Researcher: Which surface does the binder cover on this target, an ArsR family transcriptional regulator from the Patescibacteria group? The binder is an antibody Fv, numbered sequentially along each chain.

Target: MNKELFSFIRAIGEPKRMLILNHLKKECCVGELWKRLGMAQNLTSHHLRVLKQAKLIKSEKRGLKVVYELNQENINKNLKILEGYLKK

Starting binder: VH: QVQLVQSGGGVVQPGRSLKLSCLASGYDITDHRMNWVKQRPGRGLEWIGRIIGYDGTTHYNQDFKDRFTISRDKSKNTLYLQMNSLRPEDTAVYYCARLRFRLLRDWGQGTLVTVSS VL: DIQMTQSPSTLSASVGDRVTITCKASENIDDDLSWYQQKPGKAPKLLIYGASYLETGVPSRFSGSGSGTDFTLTISSLQPDDFATYYCGQEYSNSYTFGQGTKVEVK

Here is the predicted structure of the unmutated complex.
Amino acid sequence: MNKELFSFIRAIGEPKRMLILNHLKKECCVGELWKRLGMAQNLTSHHLRVLKQAKLIKSEKRGLKVVYELNQENINKNLKILEGYLKK
Amino acid sequence: QVQLVQSGGGVVQPGRSLKLSCLASGYDITDHRMNWVKQRPGRGLEWIGRIIGYDGTTHYNQDFKDRFTISRDKSKNTLYLQMNSLRPEDTAVYYCARLRFRLLRDWGQGTLVTVSS
Amino acid sequence: DIQMTQSPSTLSASVGDRVTITCKASENIDDDLSWYQQKPGKAPKLLIYGASYLETGVPSRFSGSGSGTDFTLTISSLQPDDFATYYCGQEYSNSYTFGQGTKVEVK
């Protein structure tokens, strides 16, 4: 029904993307996220792109580095929409 | 326009308590991480701690953990600093600030607390 | 905690001078260092983040450099608006710490 909600659901439906989101929840954003997570750089970059396209994270460029943080406003918005679908 | 308006300061006797307020406008504090920073004259800046606006989880500088508590009221869009067992060393200006991309980018105007006999 | 040490504590300068302030971290913080400007009676204002990147609206006469433990803030040609106190801060750890400040005052 809602394209934004389905994009959100697809984005969180991957264990590695949930690991990334949980890391950003516990720590403030970091420029070299793959090193901190112990994940392959190319795989991490792919997942970050998916999360950013779904608007679950935001980024800021620092020269050649990119720093990430949760887009908490959009996450909260989509959680409320999902709650409306699943609860009475 | 993002704005942080602080209140609740003043002169208090040692051993007393005081609760500082920081009213946010232009954004919802539940969507951000909020911080308190202390500044004593001649001592520079000290980070007190932060609160994750969404779930209320707090993280403190170890020096403040025992006497200071950070909280927020979602319905009032307001951040609080509860200061207990105040000492003369707590005399300072206290700032609230919003964290964006790990940086203290939006600041309140500061609230003076004076602890004296 | 990561300790941040600034030098000098006070610096006297004239308009047009090149001003250099240093900041040392007690351990490696990569490039996770910021510089703040504070004028009397005002809150600190972020100038530089990631050691060398200017915050929006900050004049290009401000620059930062360094990585690891040694960092420098430079004002290429001091202006009247630049007389203030400057603080470095680190965001490498989850506990933020700041230098003790450098006051830049009129010579």

Modeller: It covers the target's strands and turn from Lys58 to Glu69, a helix end and loop from Leu24 to Cys29, and a helical patch of Gln72, Glu73 and Asn76. All structures and outcomes here are computed, not measured, so real binding may differ.

Researcher: Does heavy-chain F101H + light-chain Y96F damage binding?

Modeller: It does; predicted binding suffers badly. Heavy-chain Phe101 lies across the target's Lys58, Ser59, Glu60 and Glu69, while light-chain Tyr96 has no stable contact. After the swaps, the binder cannot be placed reliably. Losing the phenyl ring is a plausible cause, though both changed together.

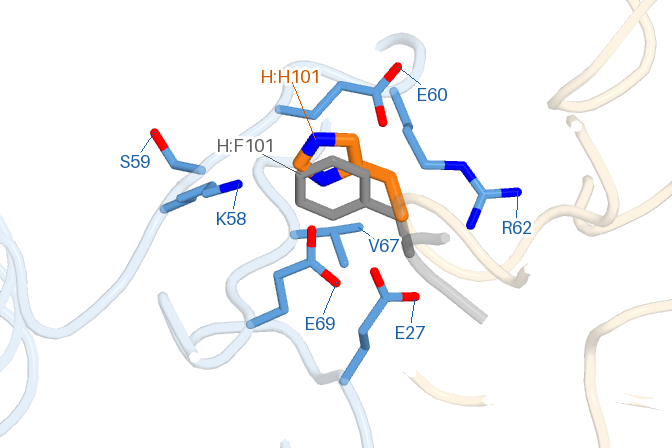
Heavy-chain F101H near the target's Lys58, Glu60 and Glu69, with the old side chain gray, the new one orange and target residues blue. In every panel, a dashed line is a polar contact in that particular model; the description keeps to bonds found in a majority of the models.

Researcher: What happens with heavy-chain D31Y + light-chain E91D?

Modeller: Predicted binding improves greatly, and this becomes the template. Heavy-chain Asp31 sits near the target's like-charged Glu73; tyrosine rests against Gln72 and Glu73 and keeps the hydrogen bond to Asn76. Light-chain Asp91 forms a salt bridge to the target's Arg62 that the longer glutamate lacks, and light-chain Asp32 joins in. Either swap could carry the gain.

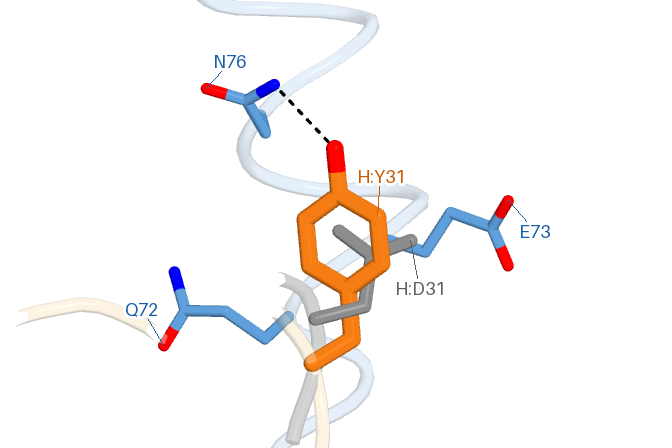
Heavy-chain D31Y beside the target's Gln72, Glu73 and Asn76.

Researcher: Does heavy-chain R33D + I52D hurt or help?

Modeller: It hurts the prediction severely. Heavy-chain Arg33 hydrogen-bonds to the backbone of the target's Leu24 and Lys25, where carbonyls at a helix end would welcome a positive donor. Aspartate cannot fill that role and loses contact. Position 52 only grazes the target's Lys25 with either side chain.

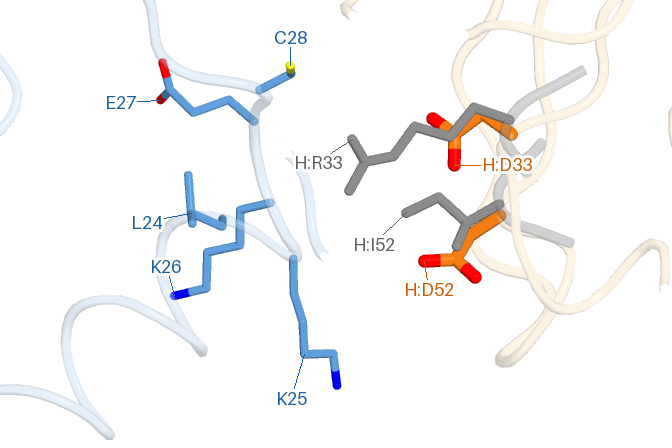
Heavy-chain R33D + I52D by the target's Leu24 to Cys28.

Researcher: What would you expect from heavy-chain Y31W?

Modeller: Probably no change in binding, so the template stays. Tryptophan covers the target's Gln72, Glu73 and Asn76 without tyrosine's hydrogen bond, suggesting that bond is dispensable.

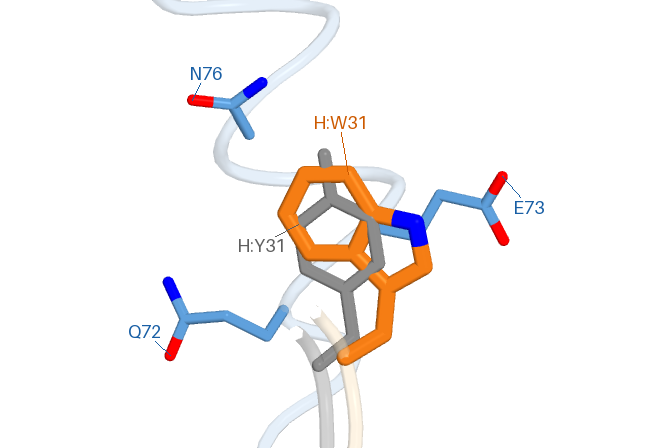
Heavy-chain Y31W with the target's Gln72, Glu73 and Asn76.

Researcher: Assess whether heavy-chain R33P + light-chain Y49T damages binding.

Modeller: It does; modelled binding weakens. Proline has no donor for the target's Leu24 and Lys25 backbone. In the light-chain framework, Tyr49 leans on the target's Glu60, whereas the smaller threonine merely brushes Arg62. Both losses may matter.

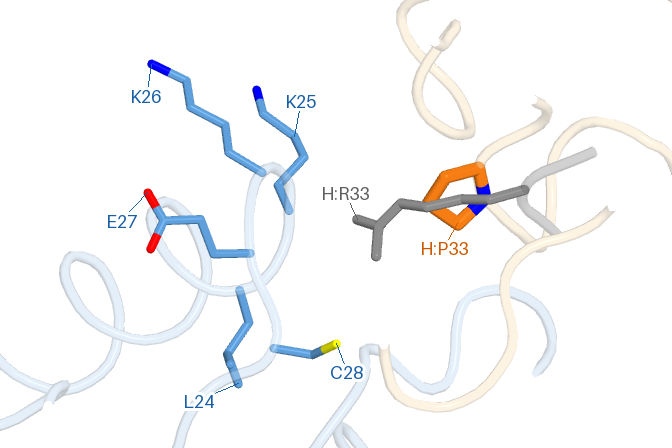
Heavy-chain R33P by the target's Leu24 to Cys28.

Researcher: What if we go with heavy-chain R100Y + light-chain Y53S?

Modeller: Predicted binding gets weaker. Heavy-chain position 100 hardly reaches the target either way. Light-chain Ser53 keeps the hydrogen bond to the target's Gly63 backbone but loses tyrosine's packing on Arg62 and Gly63, so the ring may be what counts.

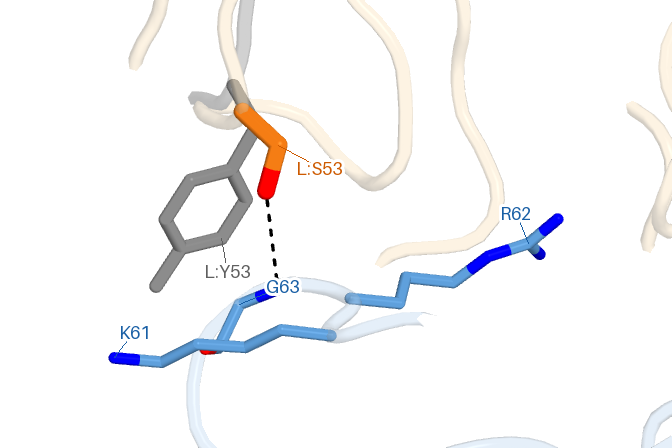
Light-chain Y53S at the target's Lys61, Arg62 and Gly63.

Researcher: Say whether heavy-chain Y54Q hurts or helps.

Modeller: It helps in the prediction, giving a new template. Like tyrosine, glutamine touches the target's Gln72 and hydrogen-bonds to Asn76. A flexible amide may suit these amide neighbours, but the contacts don't explain the gain: packing on Asn76 goes, as does heavy-chain Tyr31's bond to it.

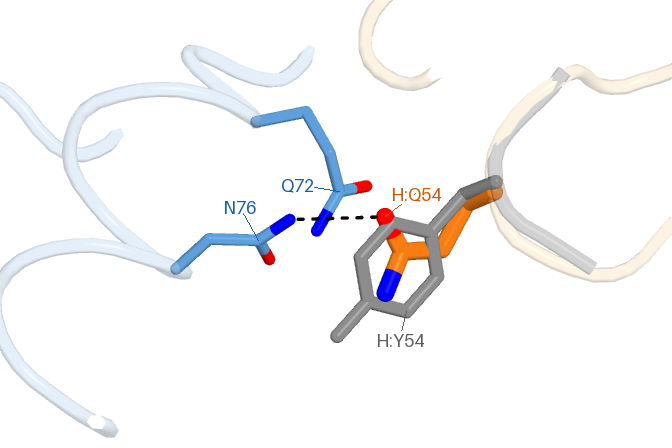
Heavy-chain Y54Q beside the target's Gln72 and Asn76.

Researcher: What should heavy-chain Y31E do to binding strength, if anything?

Modeller: Probably nothing, and the template stands. Glutamate still packs against the target's Gln72 and Glu73, and bonds to Asn76 as heavy-chain Gln54 lets go. It tolerates the like charge of Glu73, which cautions against crediting the earlier gain to removing Asp31's charge.

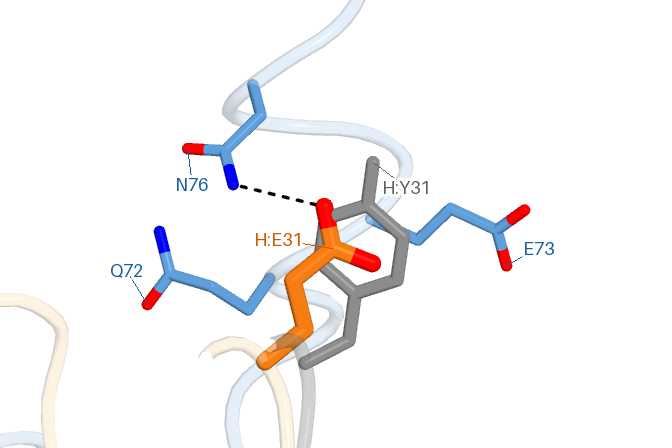
Heavy-chain Y31E facing the target's Gln72, Glu73 and Asn76.

Researcher: Is heavy-chain R33K + R102G damaging?

Modeller: It isn't; predicted binding improves, and this design becomes the template. Lysine keeps arginine's bonds to the target's Leu24 and Lys25 backbone and adds one to that of Glu27. Glycine gives up Arg102's packing on the target's Val67 but removes a positive charge near Arg62, although heavy-chain Arg105 now sits near that residue. Better hydrogen bonding or less crowding could be responsible.

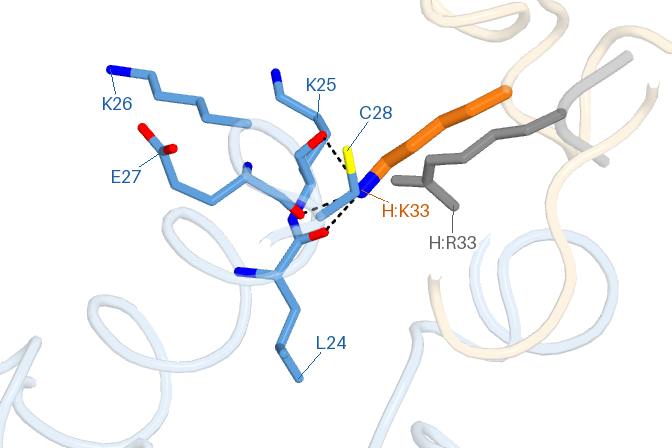
Heavy-chain R33K by the target's Leu24, Lys25 and Glu27.

Researcher: What happens with heavy-chain Y31K + light-chain S93I?

Modeller: Modelled binding gets much weaker. Unlike tyrosine, lysine misses the target's Glu73, despite their opposite charges. Heavy-chain Lys33, Ile52 and Gln54 also lose contacts, perhaps because the loops shift. Light-chain position 93 skims the target's Cys29 before and after, and neither swap can be singled out.

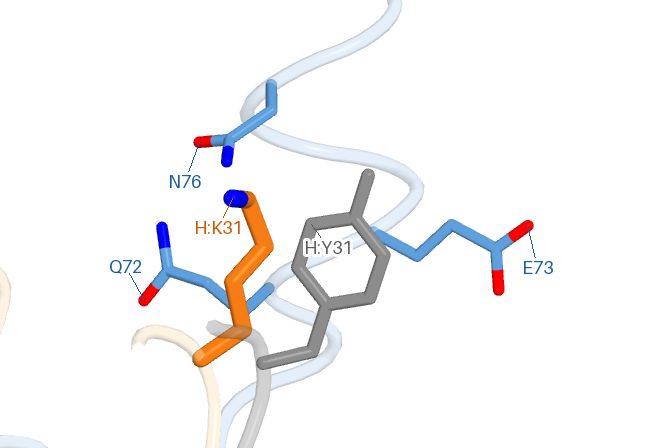
Heavy-chain Y31K near the target's Gln72, Glu73 and Asn76.

Researcher: Does heavy-chain F101H alone hurt or help?

Modeller: It hurts predicted binding. Histidine retains the main-chain hydrogen bonds to the target's Arg62 and Glu69 and most of the packing, but loses Val67. This strand surface, formed by valine and the carbon stems of charged residues, seems to prefer the larger, nonpolar ring.

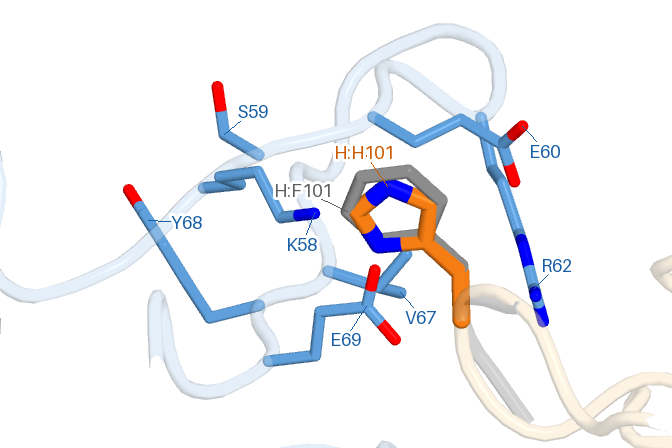
Heavy-chain F101H over the target's Lys58, Glu60, Val67 and Glu69.

Researcher: What do you expect of heavy-chain Y31S + Q54Y?

Modeller: Probably weaker binding. Serine still touches the target's Gln72 and Glu73 and bonds to Asn76, while Tyr54 packs there without glutamine's hydrogen bond. Reversing the favourable Y54Q may account for the drop, leaving serine's share unclear.

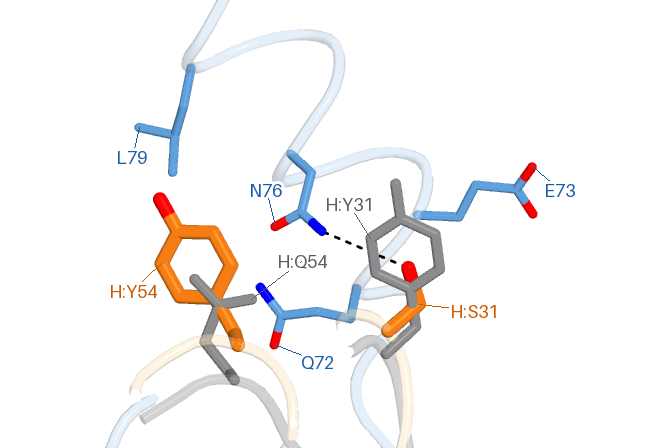
Heavy-chain Y31S + Q54Y beside the target's Gln72, Glu73 and Asn76.

Researcher: Assess whether heavy-chain R105K damages binding.

Modeller: It does; predicted binding suffers. Lysine keeps the salt bridge to the target's Glu60 and even avoids the like charge of Arg62. Farther off, heavy-chain Ile52 leaves the target's Lys25 and light-chain Tyr53 loses its bond to Gly63. Arginine's broader head may hold the arrangement better, but the local contacts don't show why.

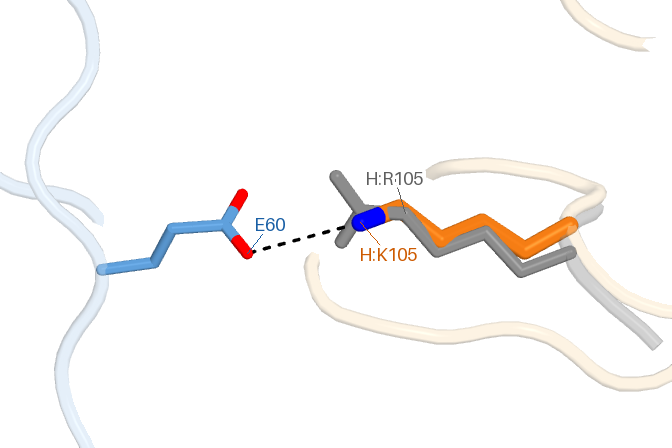
Heavy-chain R105K with the target's Glu60.

Researcher: And if we go with heavy-chain Y31F + L103I?

Modeller: Predicted binding is roughly unchanged, so the template remains. Phenylalanine stays on the target's Gln72 and Glu73 but leaves Asn76. Isoleucine has less contact with the target's Arg62 than leucine, while light-chain Tyr53 gains a bond to its backbone. Tyr31's hydroxyl appears unnecessary.

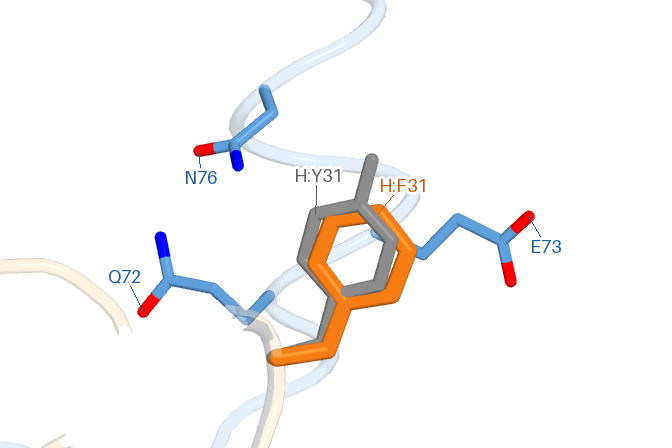
Heavy-chain Y31F against the target's Gln72, Glu73 and Asn76.

Researcher: Say whether heavy-chain F101L + light-chain Y53W hurts or helps.

Modeller: It hurts greatly in the prediction. Leucine keeps the main-chain bonds but trades the target's Val67 for Tyr68. Tryptophan covers the target's Arg62 and Gly63 yet loses tyrosine's hydrogen bond, and binder contacts with Lys25 and Cys28 fall away too. A nonpolar side chain may not suffice at 101, though the tryptophan could share the blame.

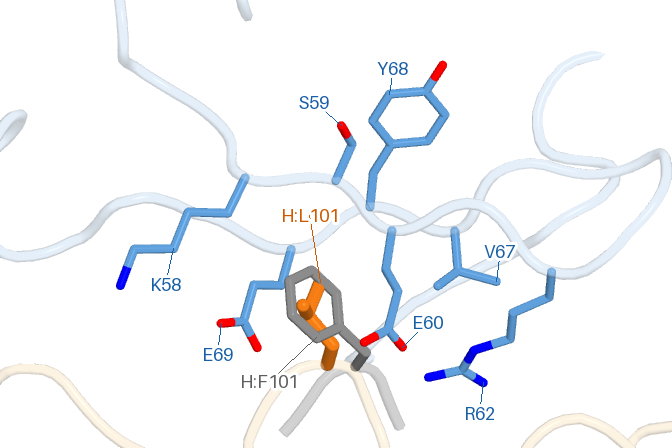
Heavy-chain F101L over the target's Lys58, Glu60, Val67, Tyr68 and Glu69.

Researcher: Which design comes out best overall?

Modeller: The one with heavy-chain D31Y + R33K + Y54Q + R102G and light-chain E91D. It has a confidently modelled interface and is predicted to bind far better than the start.

Final binder: VH: QVQLVQSGGGVVQPGRSLKLSCLASGYDITYHKMNWVKQRPGRGLEWIGRIIGQDGTTHYNQDFKDRFTISRDKSKNTLYLQMNSLRPEDTAVYYCARLRFGLLRDWGQGTLVTVSS VL: DIQMTQSPSTLSASVGDRVTITCKASENIDDDLSWYQQKPGKAPKLLIYGASYLETGVPSRFSGSGSGTDFTLTISSLQPDDFATYYCGQDYSNSYTFGQGTKVEVK

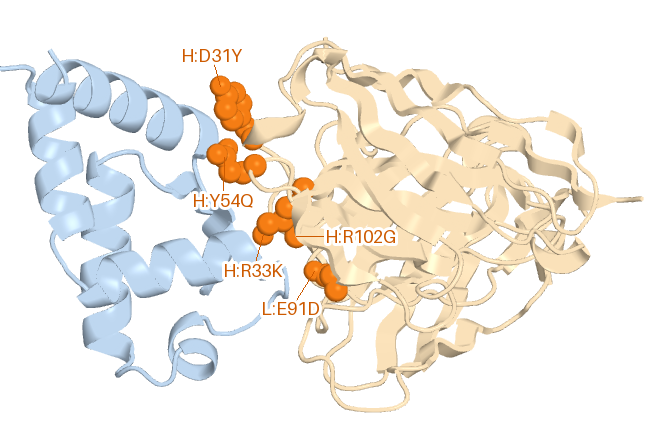
The whole final complex, with the target pale blue, the binder pale orange and side chains that differ from the start as orange spheres.

Researcher: What does this target want from a binder?

Modeller: The predictions favor phenylalanine at heavy-chain 101 across the target's strands, and arginine at 105 against Glu60. They favor a positive donor at heavy-chain 33 for the backbone around the target's Lys25, with lysine there and glycine at 102 the best pairing seen. The target's Gln72 to Asn76 patch suits glutamine at heavy-chain 54 and accepts aromatics or glutamate at 31.

Around the target's Arg62, the favored arrangement has light-chain Asp91 for a salt bridge and Tyr49 and Tyr53 for packing, with light-chain Asp31 and Asp32 pairing with nearby Lys65. The predictions argue against histidine at heavy-chain 101 and lysine at 105. Less certainly, since these come in pairs, they discourage leucine at heavy-chain 101, aspartate or proline at 33, lysine at 31, and replacing either of those light-chain tyrosines.